# Designing a nanobody against an AbiEi antitoxin domain protein

The target is an AbiEi antitoxin C-terminal domain-containing protein from Bacillota.

Target sequence: MDNYEEFKRVFAKYDGILTTSKFQEAGYHHKYLKELTDKGFIRKIKRGYYEWQEDEFVSDATIITRLFPDAVVYLLSALYIYDYIDRTPYEWHLAVERDSSRSRFDIKYPKVKPYYIIEKYMSIGKTKINYEGQDINIFDKDRTICDVVRNESKIDREIVNQAIKSYLVDPKKNTSNLLKYAKKMRAENKVRTMIGV

Starting nanobody, numbered sequentially along the chain: QVQLQESGGGLVQAGGSLRLSCAASGTIDDIWFMGWYRQAPGKERELVAGITEEGNTNYADSVKGRFTISRDNAKNTVYLQMNSLKPEDTAVYYCAVRVYPGGAFRRGYSYWGQGTQVTVSS

Predicted complex (target, then binder):
Amino acid sequence: MDNYEEFKRVFAKYDGILTTSKFQEAGYHHKYLKELTDKGFIRKIKRGYYEWQEDEFVSDATIITRLFPDAVVYLLSALYIYDYIDRTPYEWHLAVERDSSRSRFDIKYPKVKPYYIIEKYMSIGKTKINYEGQDINIFDKDRTICDVVRNESKIDREIVNQAIKSYLVDPKKNTSNLLKYAKKMRAENKVRTMIGV
Amino acid sequence: QVQLQESGGGLVQAGGSLRLSCAASGTIDDIWFMGWYRQAPGKERELVAGITEEGNTNYADSVKGRFTISRDNAKNTVYLQMNSLKPEDTAVYYCAVRVYPGGAFRRGYSYWGQGTQVTVSS
């Protein structure tokens, strides 16, 4: 392929994830996206989104950040990233505003599970961390524990217990924030009972 | 872990045919692309034929009309039917697969076969 090195550089500019529109803005006819796909250089993640897949494999974090910039890493995925649980989640748990389109999350890989929450809860404890070279939106450790408590009936008891145990020994936890968030989320009594603070 | 087993190479006279096969085994995730590559002495490795999960094929211009790629998804096996062989087709032929592991917090990856020699005599 005569333009291989040039296409490789264009994808690298965008951390290996490129949209049809950005490819065309770079001056290339969209027919080359089909050619690159058929030759196994790129994968179509969903309509309009392509991932470089030859020598430099794109991390899940890059895909999540690029496709779902409004989402916040949530529940088991946040627990895993904070090393609060040992089990690798099967899906990226993503908190999104409840009016978000459901079809946008219909991708084959990575597996994603959106949780549609109210707008006012989207900002509570929201932070950014660097994970696998990407600045990801994630709820902080204290908010994450509030989420675990609020959703404990839907989470494996072993995971809930491990998350609480991990949090309690974490020197970077902020129990003042935990209780502040719990109050804002109408879960203060349950958090005090389950966490013992 | 994917393992690749290539077979079907050998010595053949010009105008002859060979059928290469490559079977993927082990812990198999989704194989979204399977391809045959070749490398002649002193030359760079090139894609000869590729086939996507959806069955879309691609061929190098030098083999169009002579080579046919196909895959058997039930056996995770890819085939290269090579007809009207020319001395210029002489190379080591490599099978490669590109996989996307199921689930989350993982990465896609590629596996390469060890190669099989194809020699086309005049």

Every structure and binding effect described here is computed, and none is measured.

## CDR3 and its surroundings

Trial 1 applies G50A+P101E+S110R to the starting binder, our baseline. Its Gly50 and Ser110 have no stable partner, and Pro101 grazes the target's Tyr109. Predicted binding is greatly reduced. Arg110 forms a salt bridge with target Glu54 and Ala50 brushes target Asp38, but Glu101 finds no lasting contact. Losing proline's rigidity may cost the CDR3 loop more than the new bridge repays.

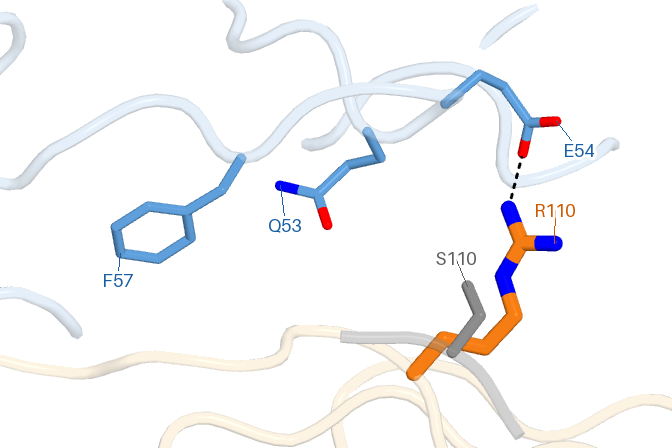
S110R is shown near target Gln53, Glu54 and Phe57, with the old side chain gray, the new one orange and target residues blue. Only one of the repeated predictions is pictured each time, with dashes for its possible hydrogen bonds; the text follows the consensus of the predictions, so the two can differ.

Trial 2 is P101G+R106N+S110Y. The binder's Pro101 and Arg106 lightly touch target Tyr109 and Asp60, respectively, while Ser110 is free. Again, predicted affinity falls steeply. Both light contacts persist, and Tyr110 just reaches target Phe57. Contacts explain little here, although replacing proline could once more loosen the loop.

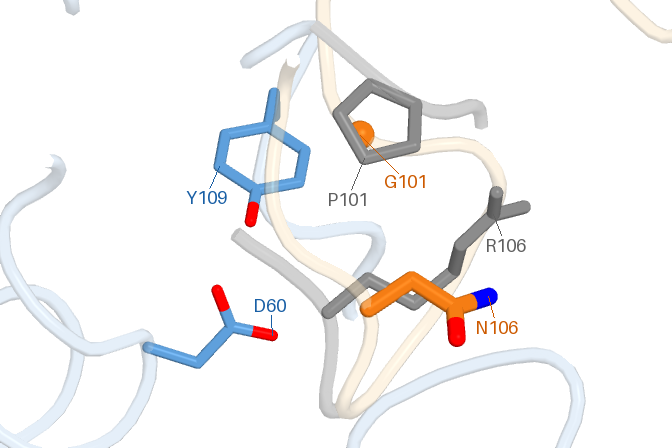
R106N and P101G appear with target Asp60 and Tyr109.

## Contacts from CDR1 and CDR2

In trial 3 we make F33Y+R107D. Phe33, in the binder's CDR1, rests on target Lys39 and Gly40, and Arg107 skims target Phe57 and Glu132. The predicted effect is strongly negative, with no reliable binding arrangement. An aspartate could repel target Glu132, or the added hydroxyl could crowd the ring's site.

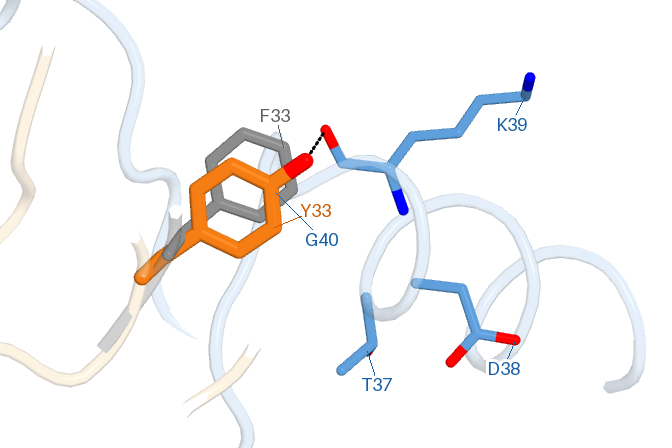
F33Y is drawn beside target Thr37, Asp38, Lys39 and Gly40.

Trial 4 makes one change, E53D, shortening a CDR2 side chain that forms a salt bridge with target Lys108. Predicted binding is reduced. Asp53 has no stable partner, and the binder's Arg98 trades its salt bridge with target Glu54 for a backbone hydrogen bond. The charge is the same, so reach is probably what matters.

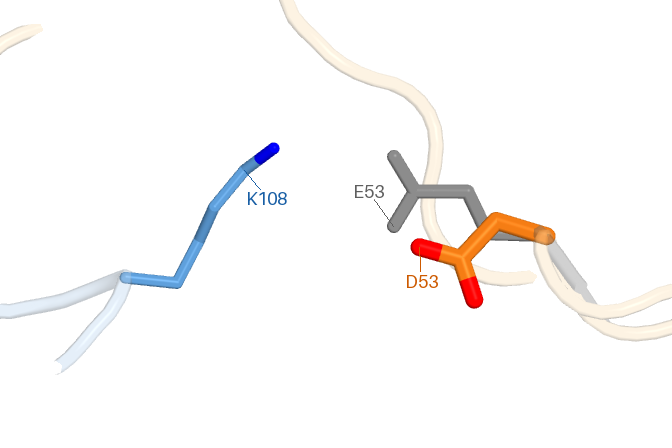
E53D is shown with target Lys108.

## Phe105 and its CDR3 neighbors

Trial 5 combines W32H+F105A. The binder's Trp32 lies against target Gly40, Ile42, Arg43 and Gln53. Its Phe105 sits in a target pocket lined by Ser77, Tyr80, Ile81, Thr88, Pro89, Trp92 and Tyr131. The pair is computed to be highly unfavorable, and the complex cannot be placed with confidence. Both changes remove nonpolar surface, and alanine would leave the pocket largely empty.

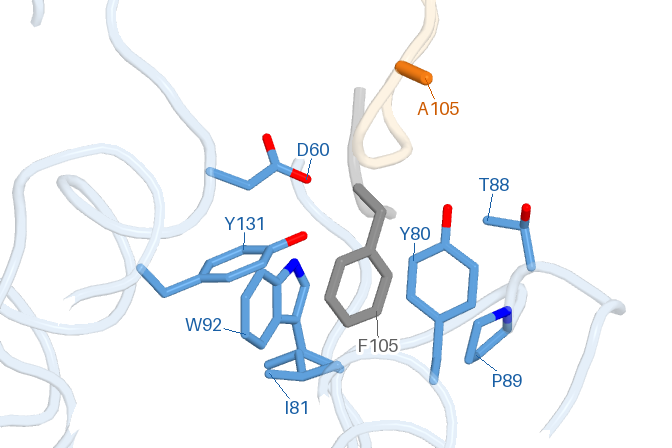
F105A, laid onto the earlier design's pose, is shown among target Asp60, Tyr80, Ile81, Thr88, Pro89, Trp92 and Tyr131.

Trial 6 is G108S, at a binder glycine that only grazes target Phe57. Predicted affinity rises. Serine touches that ring just as lightly, while the binder's Arg98 gains packing on target Gly40 and its Phe105 loses packing on target Tyr131. The contacts offer no clear explanation, but serine may steady the loop by limiting backbone freedom. G108S joins the baseline.

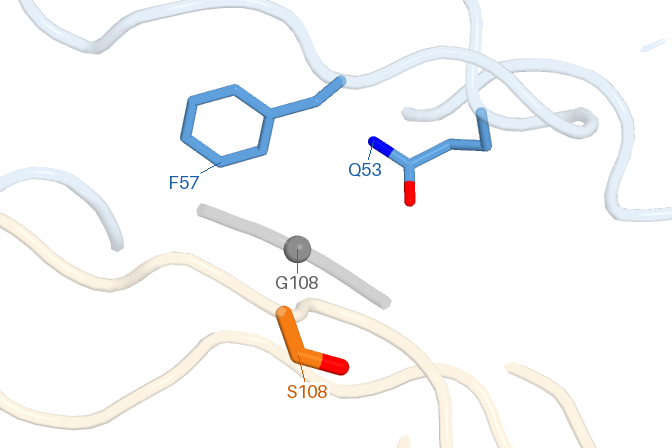
G108S appears beside target Gln53 and Phe57.

For trial 7, take T52I+F105Y+R106V. The binder's Thr52 leans on target Asp38, and Phe105 occupies its pocket. In this baseline, Arg106 packs against target Tyr109 and hydrogen-bonds to it through the backbone. Predicted binding is much reduced, and no dependable pose emerges. A hydroxyl may be costly to bury in the pocket, though either accompanying change could be responsible.

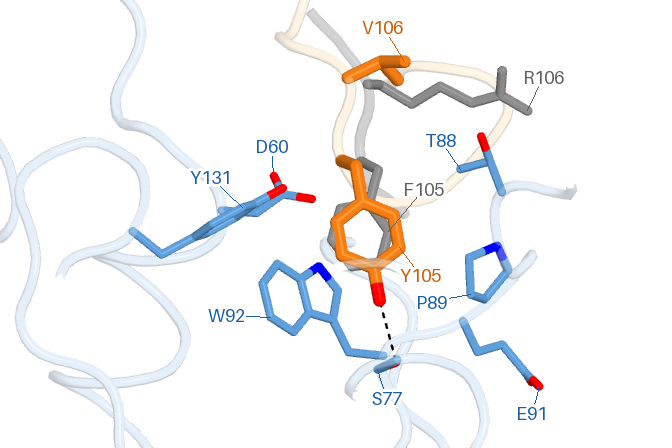
F105Y and R106V are drawn with target Asp60, Ser77, Thr88, Pro89, Glu91, Trp92 and Tyr131.

Trial 8 tries T52K+G103L+R106Y. Binder Thr52 and Arg106 meet target Asp38 and Tyr109 as before, and Gly103 makes a backbone-to-backbone hydrogen bond with target Lys111. The predicted effect is severely negative, leaving the binder's placement uncertain. Glycine allows close approaches and backbone angles that leucine resists, which may be part of the reason.

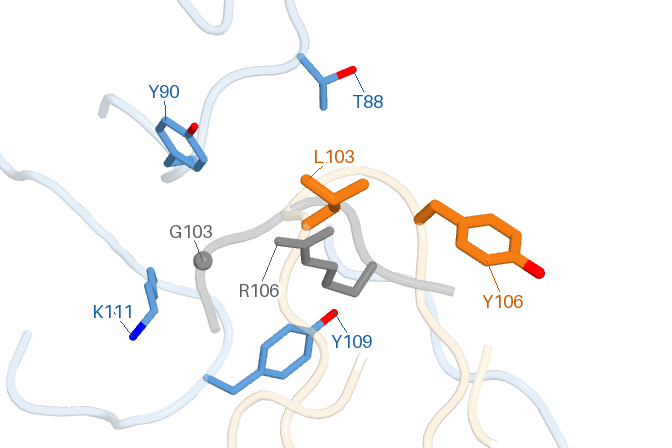
R106Y and G103L are shown near target Thr88, Tyr90, Tyr109 and Lys111.

Trial 9 brings F33N+R107T+Y109F. Binder Phe33 covers target Lys39 and Gly40, while Arg107 now lies on target Phe57 and pairs with target Glu132. The binder's Tyr109 touches target Gln53 and Tyr109 and hydrogen-bonds to the backbone of target Val58. Predicted affinity falls sharply, and no convincing complex forms. Asparagine offers less packing surface than phenylalanine, and threonine cannot make arginine's salt bridge, so either may contribute.

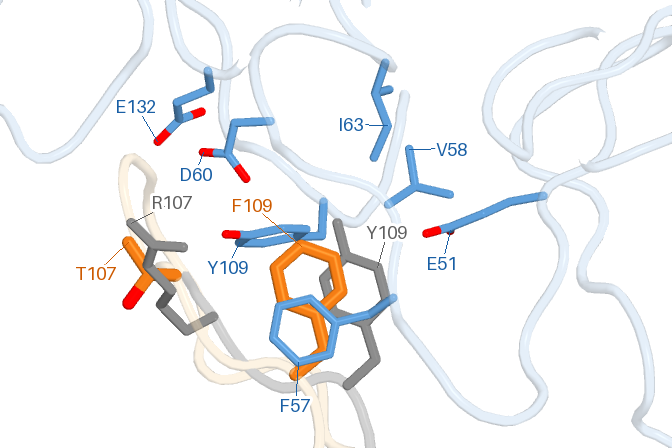
Y109F and R107T appear with target Glu51, Phe57, Val58, Asp60, Ile63, Tyr109 and Glu132.

Trial 10 is R106S+Y109Q. Both old binder residues lean on target Tyr109, and the binder's tyrosine also reaches target Gln53 and Val58. Predicted binding is improved. Ser106 keeps the packing and backbone hydrogen bond to target Tyr109, while Gln109 has no persistent contact. Those tyrosine contacts thus seem dispensable, and less bulk may let the loop settle, though we cannot credit either change alone. Both enter the baseline.

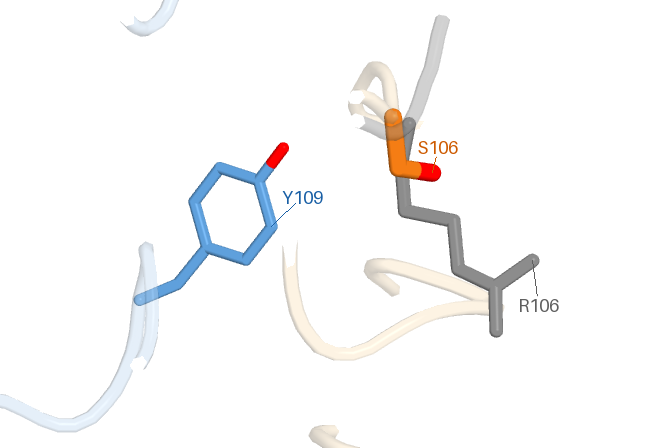
R106S is drawn next to target Tyr109.

Trial 11 pairs Y100F+F105M. The binder's Tyr100 hydrogen-bonds to target Arg43, Glu51 and Gln53 and packs against target Arg43 and Tyr109, while Phe105 fills its pocket. The combination is computed to be very unfavorable, with no trustworthy pose. Phenylalanine lacks tyrosine's hydrogen-bonding hydroxyl, and flexible methionine may fit the pocket less well than a flat ring.

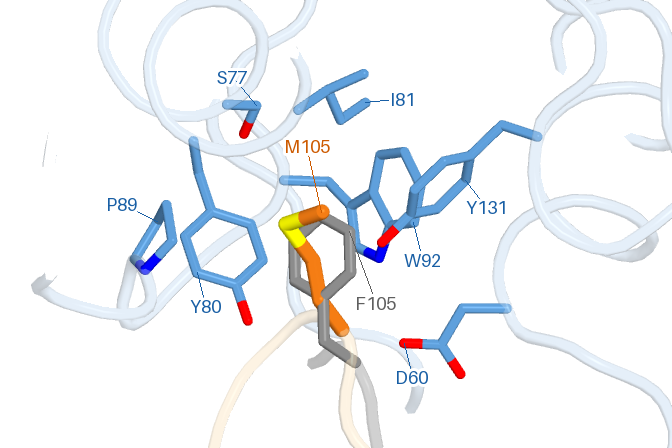
F105M is shown among target Asp60, Ser77, Tyr80, Ile81, Pro89, Trp92 and Tyr131.

## Around the target's Arg43

In trial 12, W32T+Y100V replaces the binder tryptophan lying on target Gly40, Arg43 and Gln53 and the tyrosine bonded to target Arg43, Glu51 and Gln53. Predicted affinity falls a long way. The binder shifts, both new residues pack on target Tyr109, and its Phe33 loses contact with target Lys39. These short side chains probably cannot span the surface the rings covered.

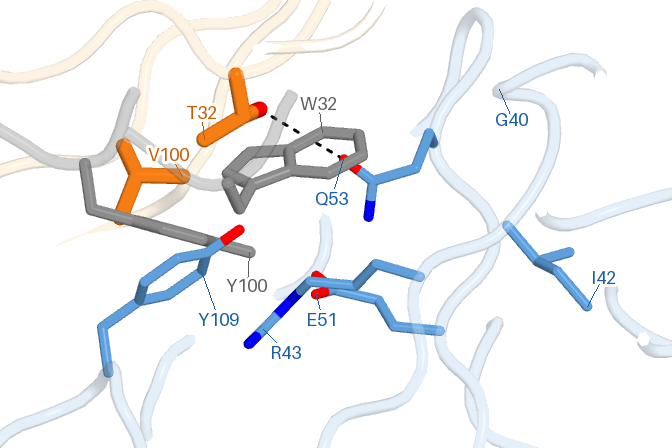
Y100V and W32T appear with target Gly40, Ile42, Arg43, Glu51, Gln53 and Tyr109.

Trial 13 is F33E+R98K. Binder Phe33 sits on target Lys39 and Gly40. Arg98 hydrogen-bonds to the target backbone at Gly40 and Gln53 and forms a salt bridge with target Glu54. The predicted effect is strongly negative, and the binding arrangement is unresolved. Lysine keeps the charge but lacks arginine's broad hydrogen-bonding head, and glutamate is probably a poor substitute for a packing ring.

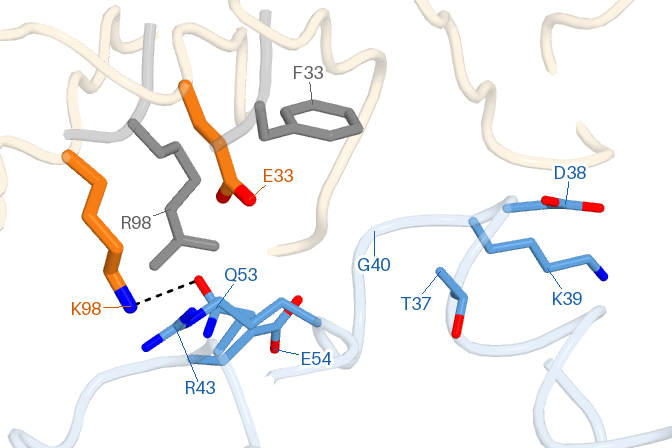
R98K and F33E are drawn with target Thr37, Asp38, Lys39, Gly40, Arg43, Gln53 and Glu54.

Trial 14 makes Y100R alone, replacing the binder tyrosine bonded to target Arg43, Glu51 and Gln53. Predicted binding is essentially unchanged. Arg100 forms salt bridges with target Glu51 and Asp60 and still packs on target Tyr109. It also sits near the like charge of target Arg43, which now pairs with binder Asp30 and Glu53. Gains and costs appear to cancel, and the baseline keeps tyrosine.

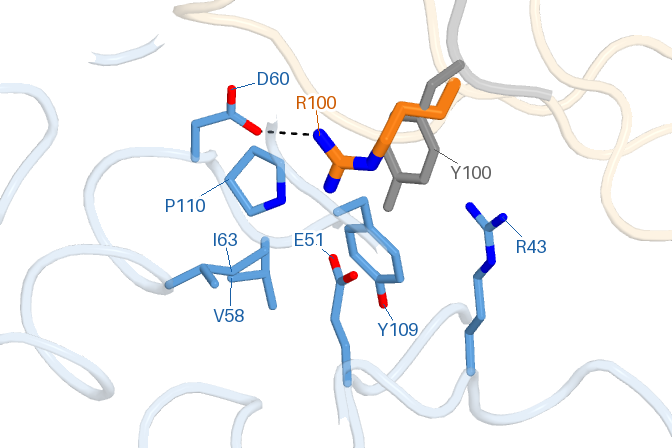
Y100R is shown with target Arg43, Glu51, Val58, Asp60, Ile63, Tyr109 and Pro110.

## Along CDR3 and CDR2

Trial 15 applies W32N+N58Y+A104H. Binder Trp32 covers target Gly40, Arg43 and Gln53, Asn58 touches target Asp38 and Lys39, and Ala104 meets target Glu91. Predicted binding is heavily reduced, and the binder finds no well-defined position. Losing the tryptophan's broad face could explain this, as could crowding from either new ring.

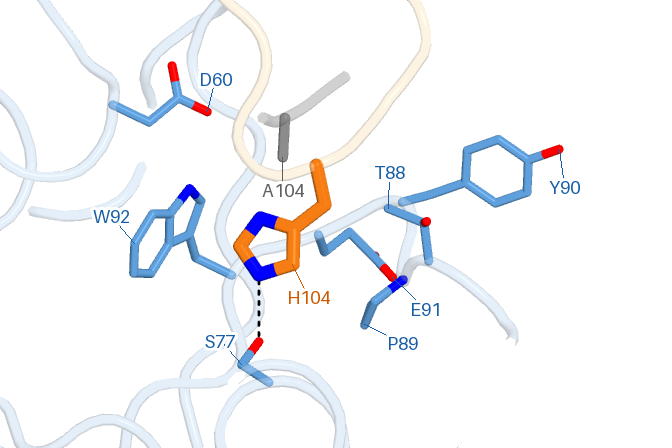
A104H appears near target Asp60, Ser77, Thr88, Pro89, Tyr90, Glu91 and Trp92.

Trial 16 is G103L+S106N, at binder residues whose backbones bond to target Lys111 and Tyr109, respectively. The pair is computed to be strongly unfavorable. Leu103 packs on target Thr88 and Tyr90 but gives up the Lys111 bond, and Asn106 bonds to target Asp60 instead. The binder's Tyr100 also loses its hydrogen bonds to target Arg43 and Glu51. As may be the case in trial 8, leucine could be forcing the loop out of position.

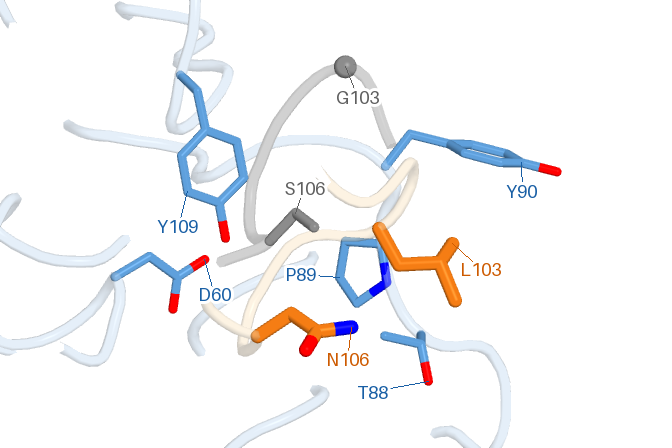
G103L and S106N are shown with target Asp60, Thr88, Pro89, Tyr90 and Tyr109, with the old binder laid onto the new pose.

Trial 17 makes S110A, at a binder serine with no stable target contact. Predicted affinity falls. Alanine has no steady partner either, yet the binder's Tyr100 loses its hydrogen bond to target Arg43, and its Glu53 stops packing on target Lys108. The effect is presumably indirect and may depend on the rest of the loop.

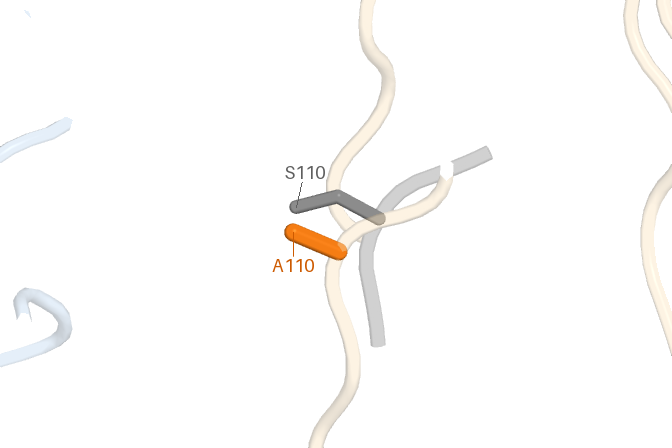
S110A is shown with no target residue close enough to draw.

Trial 18 combines E54D+Y100R+S110A. The binder's Glu54 grazes target Lys44, Tyr100 bonds to target Arg43, Glu51 and Gln53, and Ser110 is free. The predicted effect is positive. Asp54 forms a salt bridge with target Lys108, and Ala110 brushes target Phe57. Arg100 pairs with target Asp60 and packs on target Tyr109, while binder Asp30 and Glu53 engage the nearby target Arg43. Since neither Y100R nor S110A helps alone, the new Asp54 bridge is a plausible contributor, but the changes may depend on one another. All are carried forward.

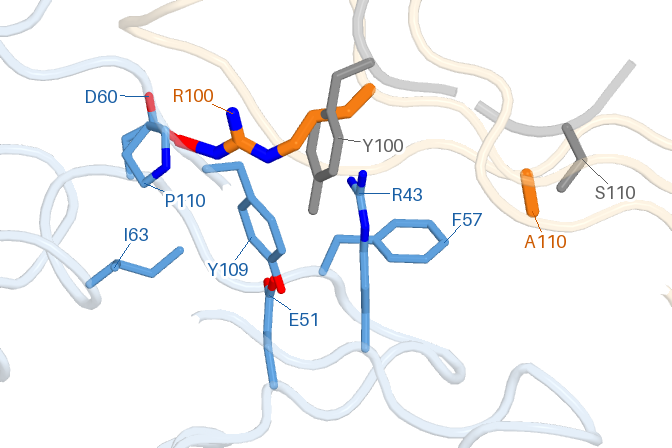
Y100R and S110A appear with target Arg43, Glu51, Phe57, Asp60, Ile63, Tyr109 and Pro110.

## The interface as a whole

The best design carries E54D+Y100R+R106S+G108S+Y109Q+S110A. Its predicted binding is greatly improved over the start, and its interface is modelled with confidence.

Final sequence: QVQLQESGGGLVQAGGSLRLSCAASGTIDDIWFMGWYRQAPGKERELVAGITEDGNTNYADSVKGRFTISRDNAKNTVYLQMNSLKPEDTAVYYCAVRVRPGGAFSRSQAYWGQGTQVTVSS

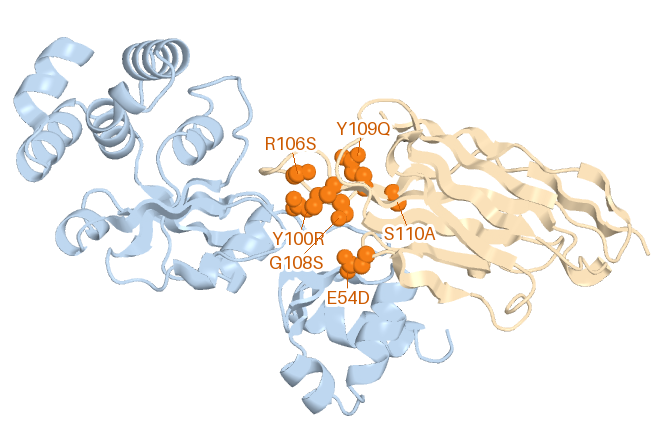
The whole final complex is shown with the target pale blue, the binder pale orange and side chains that differ from the start as orange spheres.

What does this target want? The predictions favor keeping binder Phe105 in the pocket around target Tyr80, Ile81 and Trp92, with binder Trp32 and Phe33 covering the surface around target Gly40. They also favor the binder's Arg98 facing target Glu54, Arg107 facing target Glu132, and Gly103 against the backbone of target Lys111. These residues are only ever replaced alongside others, so their individual importance is inferred.

Around that core, the predictions favor acidic binder residues facing target Arg43 and Lys108: Asp30, a full-length glutamate at 53 and, in the final combination, Asp54. Binder position 100 suits a long side chain with a polar tip, either tyrosine or arginine. Serine is favored at binder position 108, as is Ser106 together with Gln109.

The predictions argue against shrinking the aromatic anchors, replacing Pro101, adding bulk at Gly103 or shortening Glu53 in the binder. They also caution against judging a change by its contacts alone: a new salt bridge can accompany a large predicted loss, and Ala110, unfavorable by itself, belongs to the best combination.